# Fitting a nanobody to a charged surface with a greasy patch

How does a binder cover exposed hydrophobic side chains while satisfying the charged groups around them? That is the problem on this DUF4258 domain-containing protein from Actinoalloteichus, where a tryptophan and a methionine share the site with arginines and aspartates. Every structure here is computed, and every verdict on binding comes from a prediction rather than a measurement.

The target: MSVTEVVEQLRQAHALLTVAREATIVAEAAISEGREIFDHATTGSVWPQVPEIRRLGQEAGDDVRLAHNAMIQAQQIIDDYCHTIAGHSAAGPETTPGTTTGPTARPAETAPSSTVDMTSKESDATDHRTHYAEWIGERERAGVVIRPKNVTRMTRMPNGRIVWIEEKNPDGGQDHILDDDRIDEFRRMGVPEEDIMDLVFTALDRGTVVGYSGKDRPVYEVVFKGERRRVAITVMWTGIIIGAHPISRKRKLRTRLHRS

The starting nanobody: QVQLVESGGGLVQAGGSLRLSCAASGRTSRIKAAGWFRQAPGKEREFVAVVEWSVGGTDYAHSVKGRFTISRDNAKNTVYLQMNSLKPEDTAVYYCAVESSIGLDDITTYWGQGTQVTVSS

In silico complex, binder last:
């Protein structure tokens, strides 16, 4: 089989993956809308299947997002391989910035916004962001994949571990923790939307692991705004935070990690 | 559920090399990362290396960086640890582990049974 024939077949596979990815976008939207309708219709219900149906809907949305991300990875692998054997990607016609004497790129219009508000949360924002560039550099030097433009919050835990959260991360993170279902869970437990990220990072900074939820998800307990709060927080081995949800103080928790 | 089977351990002289393998089976489509950990007698289990399953980013404990290389073969659901320039201090039971998604924001860890690596002087 010639290089040209291999690349042609890989272009076909890549195109089919694009069609499949588009289908997952439609499916995710439908699942999300269906979950909202179900939640609204069952507000205040004591029907014992309501929590199970909500869980299954969450899992369906998660599975579709995982499938979408797997197809992105497959397309990247195909592109890399095609580039290796033929010098171009399988994504379709190559768009090359030619040798143009065109106009210079416009500079970014991001003007630094200076806010001089003595009653604002200035001290929190300033302290948190002072170290981000340094911590991002430490993660990059360790070889960890981190997307600096997507980092919305970082900290160093007492044990020296750097943890951070990203928006637009395919494995979860800020967009998932702040989706409507999760915001509602926190609100029902007395944590308003604007406090969720502060609670998560406070728990990682000063909280104590008091047990485990699900298979191995650690549950942190911390005093937050005068209340003892429990939050399950999922941090991957690299330090990225991908999930959090509230835990009732009345829930019995497993106190040991599952071991094989 | 994911089952992990390690192989490739053994006895080797200082300065030598070994390659560990870990084959994953079961529900492997949700693996997000794979790693190696080790435990010497009388010590706590310690991190050695991790590889991100989809993008292939890696991280290493400082004590093994430059000597050990983690890699994976997603088609075979297998993770490898190439160990070069071995030292007696590398003597330990080596455990393969994976982080597997059980929901979008929910991860669990599966562990292998371990394989013994012994580095003689």
């Amino acid at each position: 089989m010639s290089v040209t024939e291999v690349v042609e077949q890989l272009r076909q596979a890549h195109a089919l993956l694009t069609v499949a990815r588009e289908a997952t976008i439609v499916a995710e939207a439908a699942i999300s809308e269906g979950r909202e309708i179900f939640d609204h219709a069952t507000t205040g219900s004591v029907w014992p299947q309501v929590p199970e149906i909500r869980r299954l809907g969450q899992e369906a949305g998660d599975d579709v997002r995982l499938a979408h991300n797997a197809m992105i990875q497959a397309q990247q692998i195909i592109d890399d391989y095609c580039h290796t054997i033929a010098g171009h990607s399988a994504a379709g016609p190559e768009t090359t910035p030619g040798t143009t004497t065109g106009p210079t790129a416009r500079p970014a219009e991001t003007a630094p916004s200076s806010t001089v508000d003595m009653t604002s949360k200035e001290s929190d924002a300033t302290d948190h962001r002072t170290h981000y560039a340094e911590w991002i550099g430490e993660r990059e030097r360790a070889g960890v994949v981190i997307r600096p433009k997507n980092v919305t919050r970082m900290t160093r835990m007492p044990n020296g571990r750097i943890v951070w959260i990203e928006e637009k991360n395919p494995d979860g993170g800020q967009d998932h923790i702040l989706d409507d279902d999760r915001i509602d869970e926190f609100r029902r437990m007395g944590v308003p939307e604007e406090d969720i990220m502060d609670l998560v990072f406070t728990a990682l900074d000063r909280g104590t692991v008091v047990g485990y939820s699900g298979k191995d998800r650690p549950v942190y307990e911390v005093v937050f705004k005068g209340e003892r709060r429990r939050v399950a927080i999922t941090v991957m081995w690299t330090g990225i935070i991908i999930g959090a949800h509230p835990i009732s103080r009345k829930r019995k928790l497993r106190t040991r990690l599952h071991r094989s | 559920q994911v089952q992990l089977v390690e192989s490739g351990g053994g006895l080797v002289q200082a300065g030598g090399s070994l390659r560990l393998s870990c084959a994953a089976s079961g529900r492997t489509s949700r693996i997000k990362a794979a790693g190696w950990f080790r435990q010497a007698p009388g010590k706590e289990r310690e991190f050695v290396a991790v590889v991100e399953w989809s993008v292939g980013g890696t991280d290493y404990a400082h004590s093994v960086k430059g000597r050990f290389t983690i890699s994976r073969d997603n088609a075979k659901n297998t993770v490898y640890l190439q160990m070069n320039s071995l030292k007696p201090e590398d003597t330990a039971v080596y455990y393969c582990a994976v982080e597997s998604s059980i929901g979008l924001d929910d991860i669990t860890t599966y562990w292998g049974q371990g394989t013994q690596v012994t580095v003689s002087s």

Residues are numbered sequentially along each chain, not by an antibody scheme. Each round is compared with the baseline, the best design so far.

## 1. Would ordering D to T at position 106 give me a better binder?

No, the prediction is an equivalent one. In CDR3, D106 forms a salt bridge with the target's R217. Threonine hydrogen-bonds to the same arginine in a shifted pose, which suggests the charge is dispensable. The baseline stays.

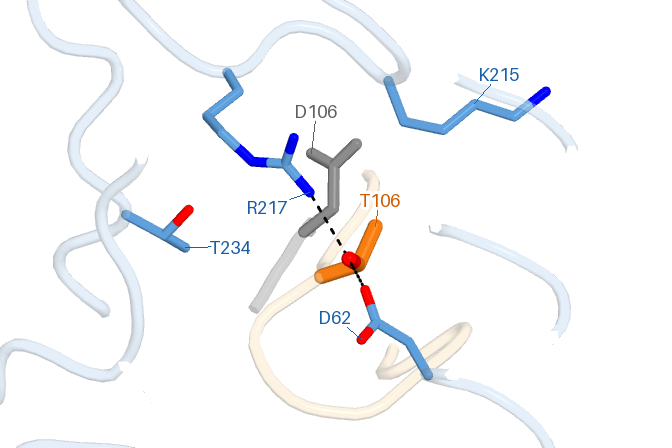
D to T at position 106 near target D62, K215, R217 and T234, with the old side chain gray, the new one orange and target residues blue. Throughout, dashed lines are the polar contacts of just the one model drawn; some don't hold up in repeat predictions, and the text doesn't count them.

## 2. Is E to L at position 99 harmful or helpful?

Very harmful, the model says. E99, in CDR3, rests against the target's M236 and W237 and hydrogen-bonds to W237, including its backbone. Leucine's side chain cannot make those bonds, which may be why no convincing complex emerges. E99 stays.

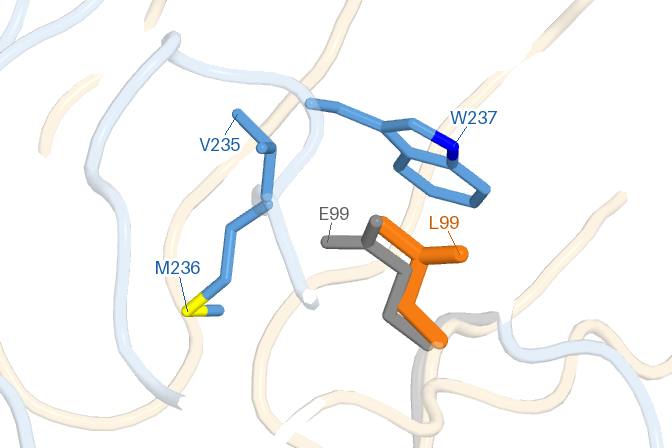
E to L at position 99, overlaid on the earlier pose, with target V235, M236 and W237.

## 3. Is E to Y at position 99 neutral for binding?

No, it is predicted to be severely detrimental, and again the model cannot place the binder reliably. Tyrosine can hydrogen-bond, but its rigid ring probably puts the hydroxyl in the wrong place to replace glutamate's bonds to target W237. The baseline is unchanged.

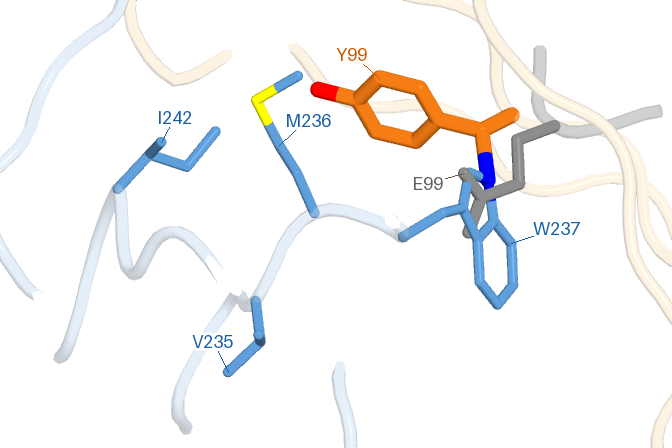
E to Y at position 99, with target V235, M236, W237 and I242.

## 4. Does A to H at position 97 hurt binding?

Yes, predicted binding suffers. Both residues touch target W237 from the base of CDR3, but with histidine the pose moves. The binder gains a few contacts while its I102 leaves target K215 and its D106 leaves target R217. The larger ring may crowd the tryptophan, so alanine remains.

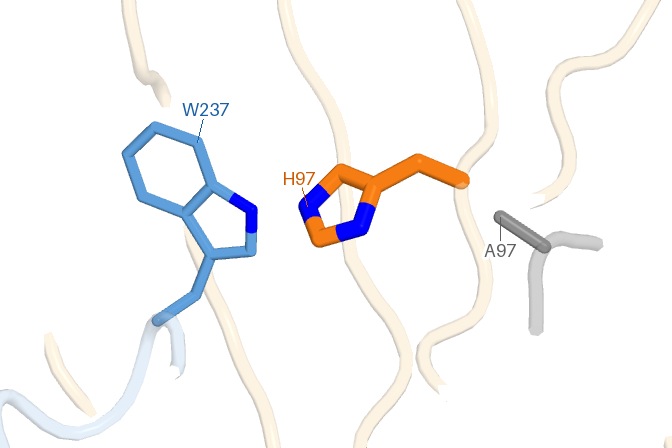
A to H at position 97, with target W237.

## 5. Is the variant with D to E at position 105 a weaker or stronger partner?

Stronger, in the model. D105, in CDR3, bridges to the target's R182 and R217 and hydrogen-bonds to H176 and T234. In a shifted pose, glutamate keeps only the R182 bridge among these bonds, but still lies against H176 and G243, reaches I242 and pairs its backbone with that of D171. The extra methylene seems to improve the fit, and E105 joins the baseline.

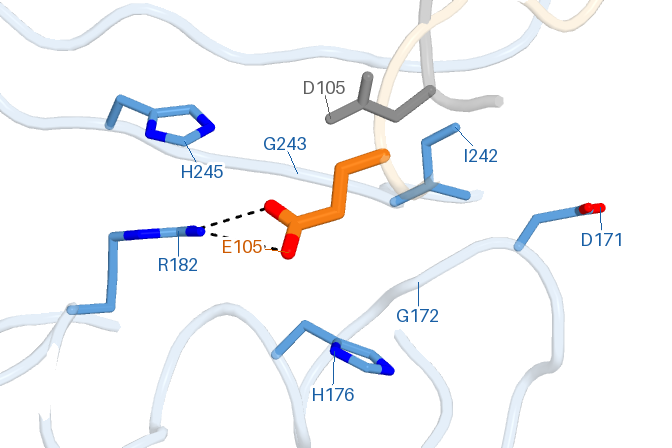
D to E at position 105, with target D171, H176, R182, I242 and G243.

## 6. Is binding lost with A to I at position 34 plus L to P at position 104?

No, a gain is predicted. CDR1 position 34 only grazes target W237 before and after. In CDR3, proline keeps leucine's contact with target H176 but drops D171, and as the pose shifts, binder D106 swaps target R217 for K215. Proline may stiffen the loop, but neither substitution can be credited alone. Both carry forward.

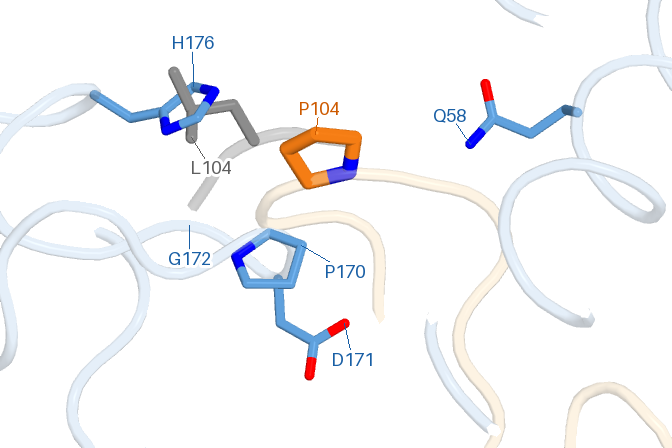
L to P at position 104, with target P170, D171, G172 and H176.

## 7. Would ordering V to T at position 55 give me a better binder?

Yes, a better one is predicted. V55, in CDR2, leans on target V145. Threonine is similar in shape, but its hydroxyl allows a hydrogen bond to the backbone of target G143, a plausible source of the gain. The pose also shifts, bringing the binder's first two residues against target R55, E59 and D63. T55 is kept.

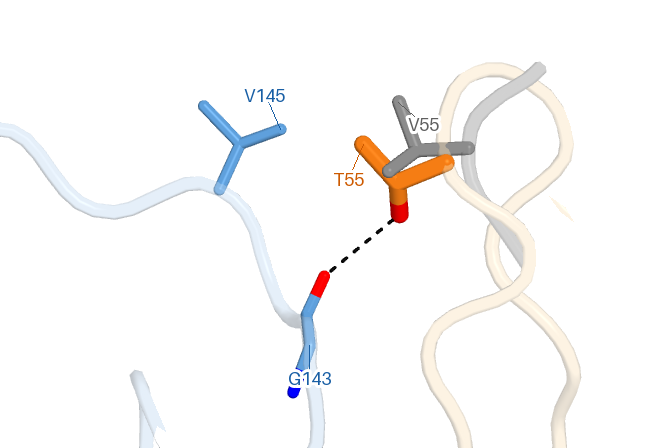
V to T at position 55, with the old binder overlaid on the new pose beside target G143 and V145.

## 8. Is T to Q at position 55 plus I to R at position 107 harmful or helpful?

Harmful, by prediction. Glutamine preserves the bond to target G143 and touches V145. In CDR3, I107 sits against target T234, M236 and I242, and arginine loses I242. A charge may suit this largely nonpolar patch poorly, but the blame cannot be assigned, and the pose change also removes the binder's N-terminal contacts. Neither substitution is kept.

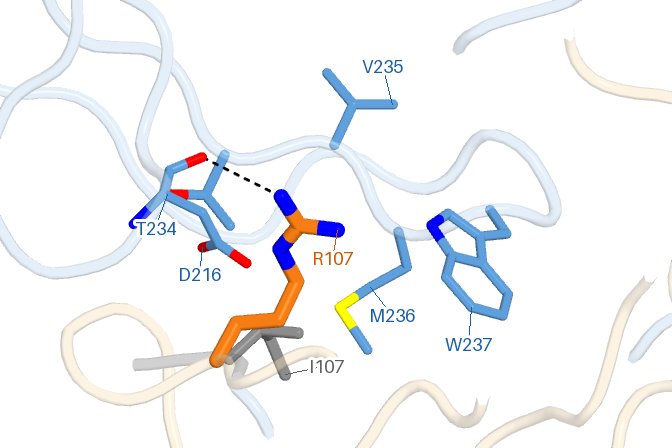
I to R at position 107, with the old binder overlaid on the new pose beside target T234, M236 and W237.

## 9. Is I to L at position 34 plus D to E at position 106 neutral for binding?

No, the pair is modelled as detrimental. Leucine, like isoleucine, only brushes target W237. D106, which now bridges to target R65, gives way to a glutamate bridging to R217. The pose moves and the N-terminal contacts go, but these changes do not reveal which substitution is responsible. The baseline stands.

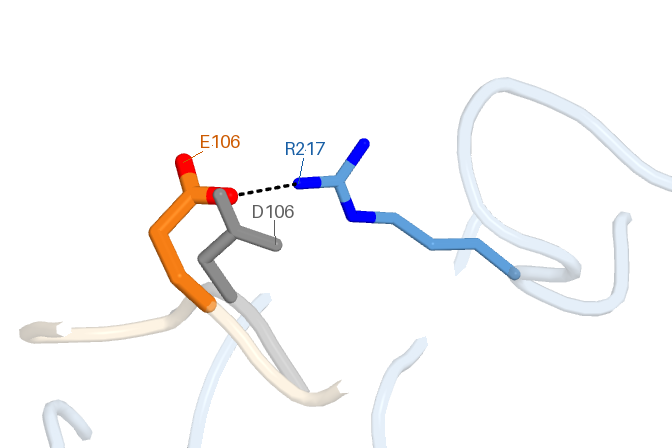
D to E at position 106, with the old binder overlaid on the new pose beside target R217.

## 10. Does Y to I at position 110 hurt binding?

No, predicted binding is essentially unchanged. Y110, at the end of CDR3, touches target Q58 and E59 and hydrogen-bonds to D62, whereas isoleucine finds no lasting partner. The N-terminal contacts vanish too, so both sets seem expendable, and their loss is a doubtful explanation for rounds 8 and 9. Y110 stays.

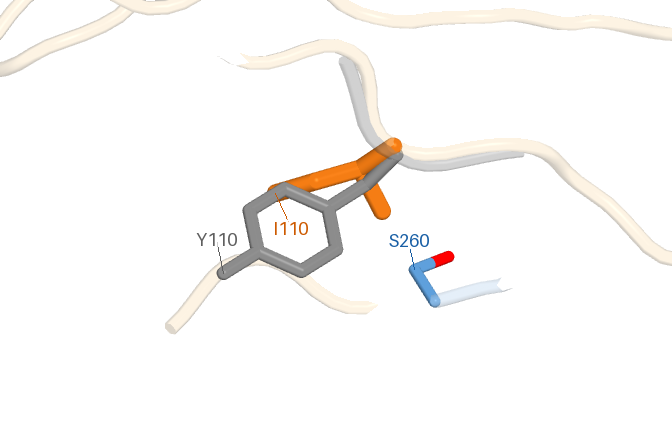
Y to I at position 110, with the old binder overlaid on the new pose beside target S260.

## 11. Is the variant with E to Q at position 99 a weaker or stronger partner?

Stronger, the prediction says. Glutamine keeps glutamate's packing against target M236 and W237 and hydrogen-bonds to the backbones of both V235 and W237. Its amide can donate as well as accept, and probably costs less to bury than a charge. Elsewhere, binder F47 and D59 engage target R161 and binder W111 meets target L257, while a few peripheral hydrogen bonds go. Q99 enters the baseline.

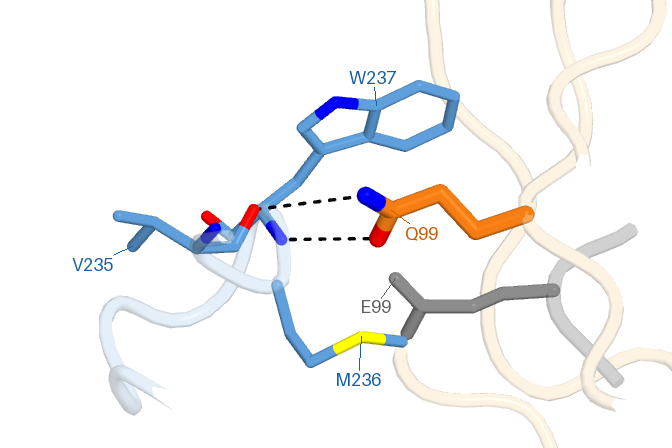
E to Q at position 99, with target V235, M236 and W237.

## 12. Is binding lost with D to Y at position 59?

Yes, computed binding declines sharply. D59, in CDR2, forms salt bridges with the target's R139 and R161. Tyrosine merely rests on R139, and binder F47 also loses R161. The two arginines evidently favor a negative partner, so D59 remains.

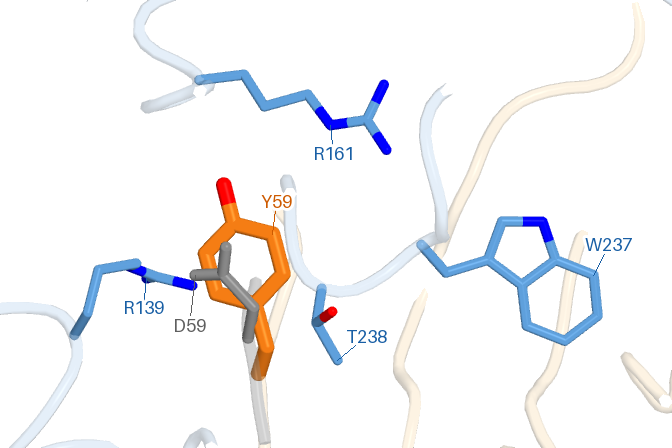
D to Y at position 59, with target R139, R161, W237 and T238.

## 13. Would ordering T to Q at position 58 give me a better binder?

No, expect an equivalent one. Both residues link CDR2 to target A142 through a hydrogen bond between backbones, which likely explains why the side chain matters little. T58 stays.

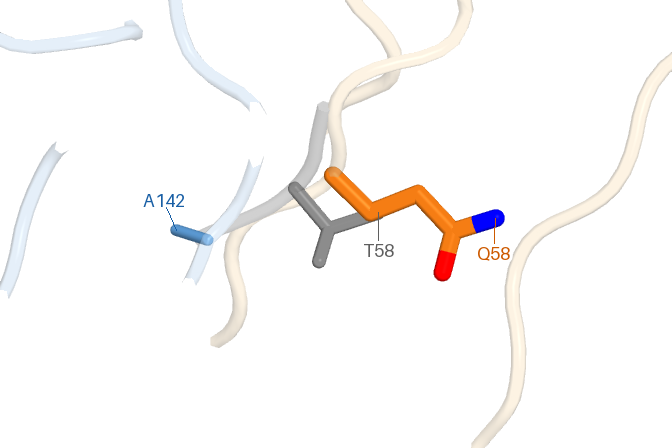
T to Q at position 58, with target A142.

## 14. Is Q to D at position 99 harmful or helpful?

Very harmful, according to the model. Aspartate still touches target W237 but loses M236 and both backbone hydrogen bonds, and binder F47 and D59 let go of target R161. Since glutamate is tolerated, the shorter reach probably matters more than the charge. Q99 is retained.

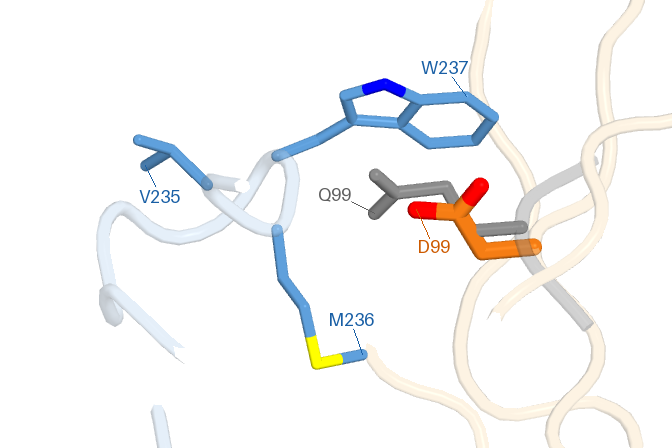
Q to D at position 99, with target V235, M236 and W237.

## What this target wants

The best design comes from round 11. It carries I34, T55, Q99, P104 and E105, and is predicted to bind far better than the start, with a confidently modelled interface.

Its sequence: QVQLVESGGGLVQAGGSLRLSCAASGRTSRIKAIGWFRQAPGKEREFVAVVEWSTGGTDYAHSVKGRFTISRDNAKNTVYLQMNSLKPEDTAVYYCAVQSSIGPEDITTYWGQGTQVTVSS

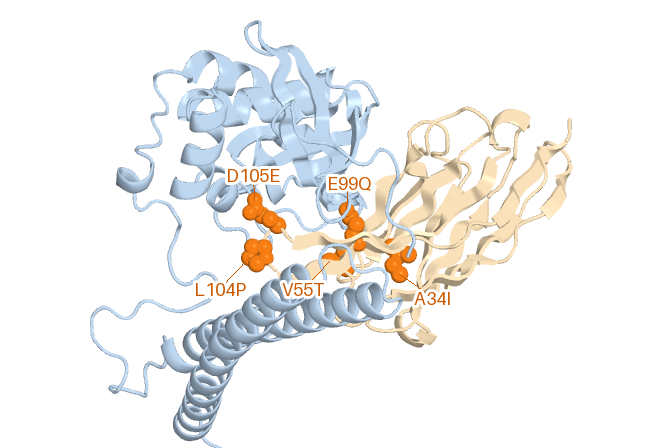
The final complex, with the target pale blue, the binder pale orange and side chains that differ from the start as orange spheres.

The predictions favor an interface built around target W237, surrounded by the binder's F37, V50, A97, Q99 and T109. Position 99 does best with a neutral polar side chain long enough to reach the target's backbone, and position 97 prefers small alanine to histidine. Binder I107 covers the neighboring M236 and I242, though its role is never tested alone.

Around this core, the predictions favor acids facing arginines: binder D59 for target R139 and R161, and binder E105 for target R182. A small hydroxyl-bearing side chain at 55 suits the backbone of target G143, and I34 and P104 are supported only as a pair. Positions 58, 106 and 110 each tolerate a substitution.

The changes predicted to cost most, and so the ones to avoid, are leucine, tyrosine or aspartate at 99 and trading the acid at 59 for tyrosine.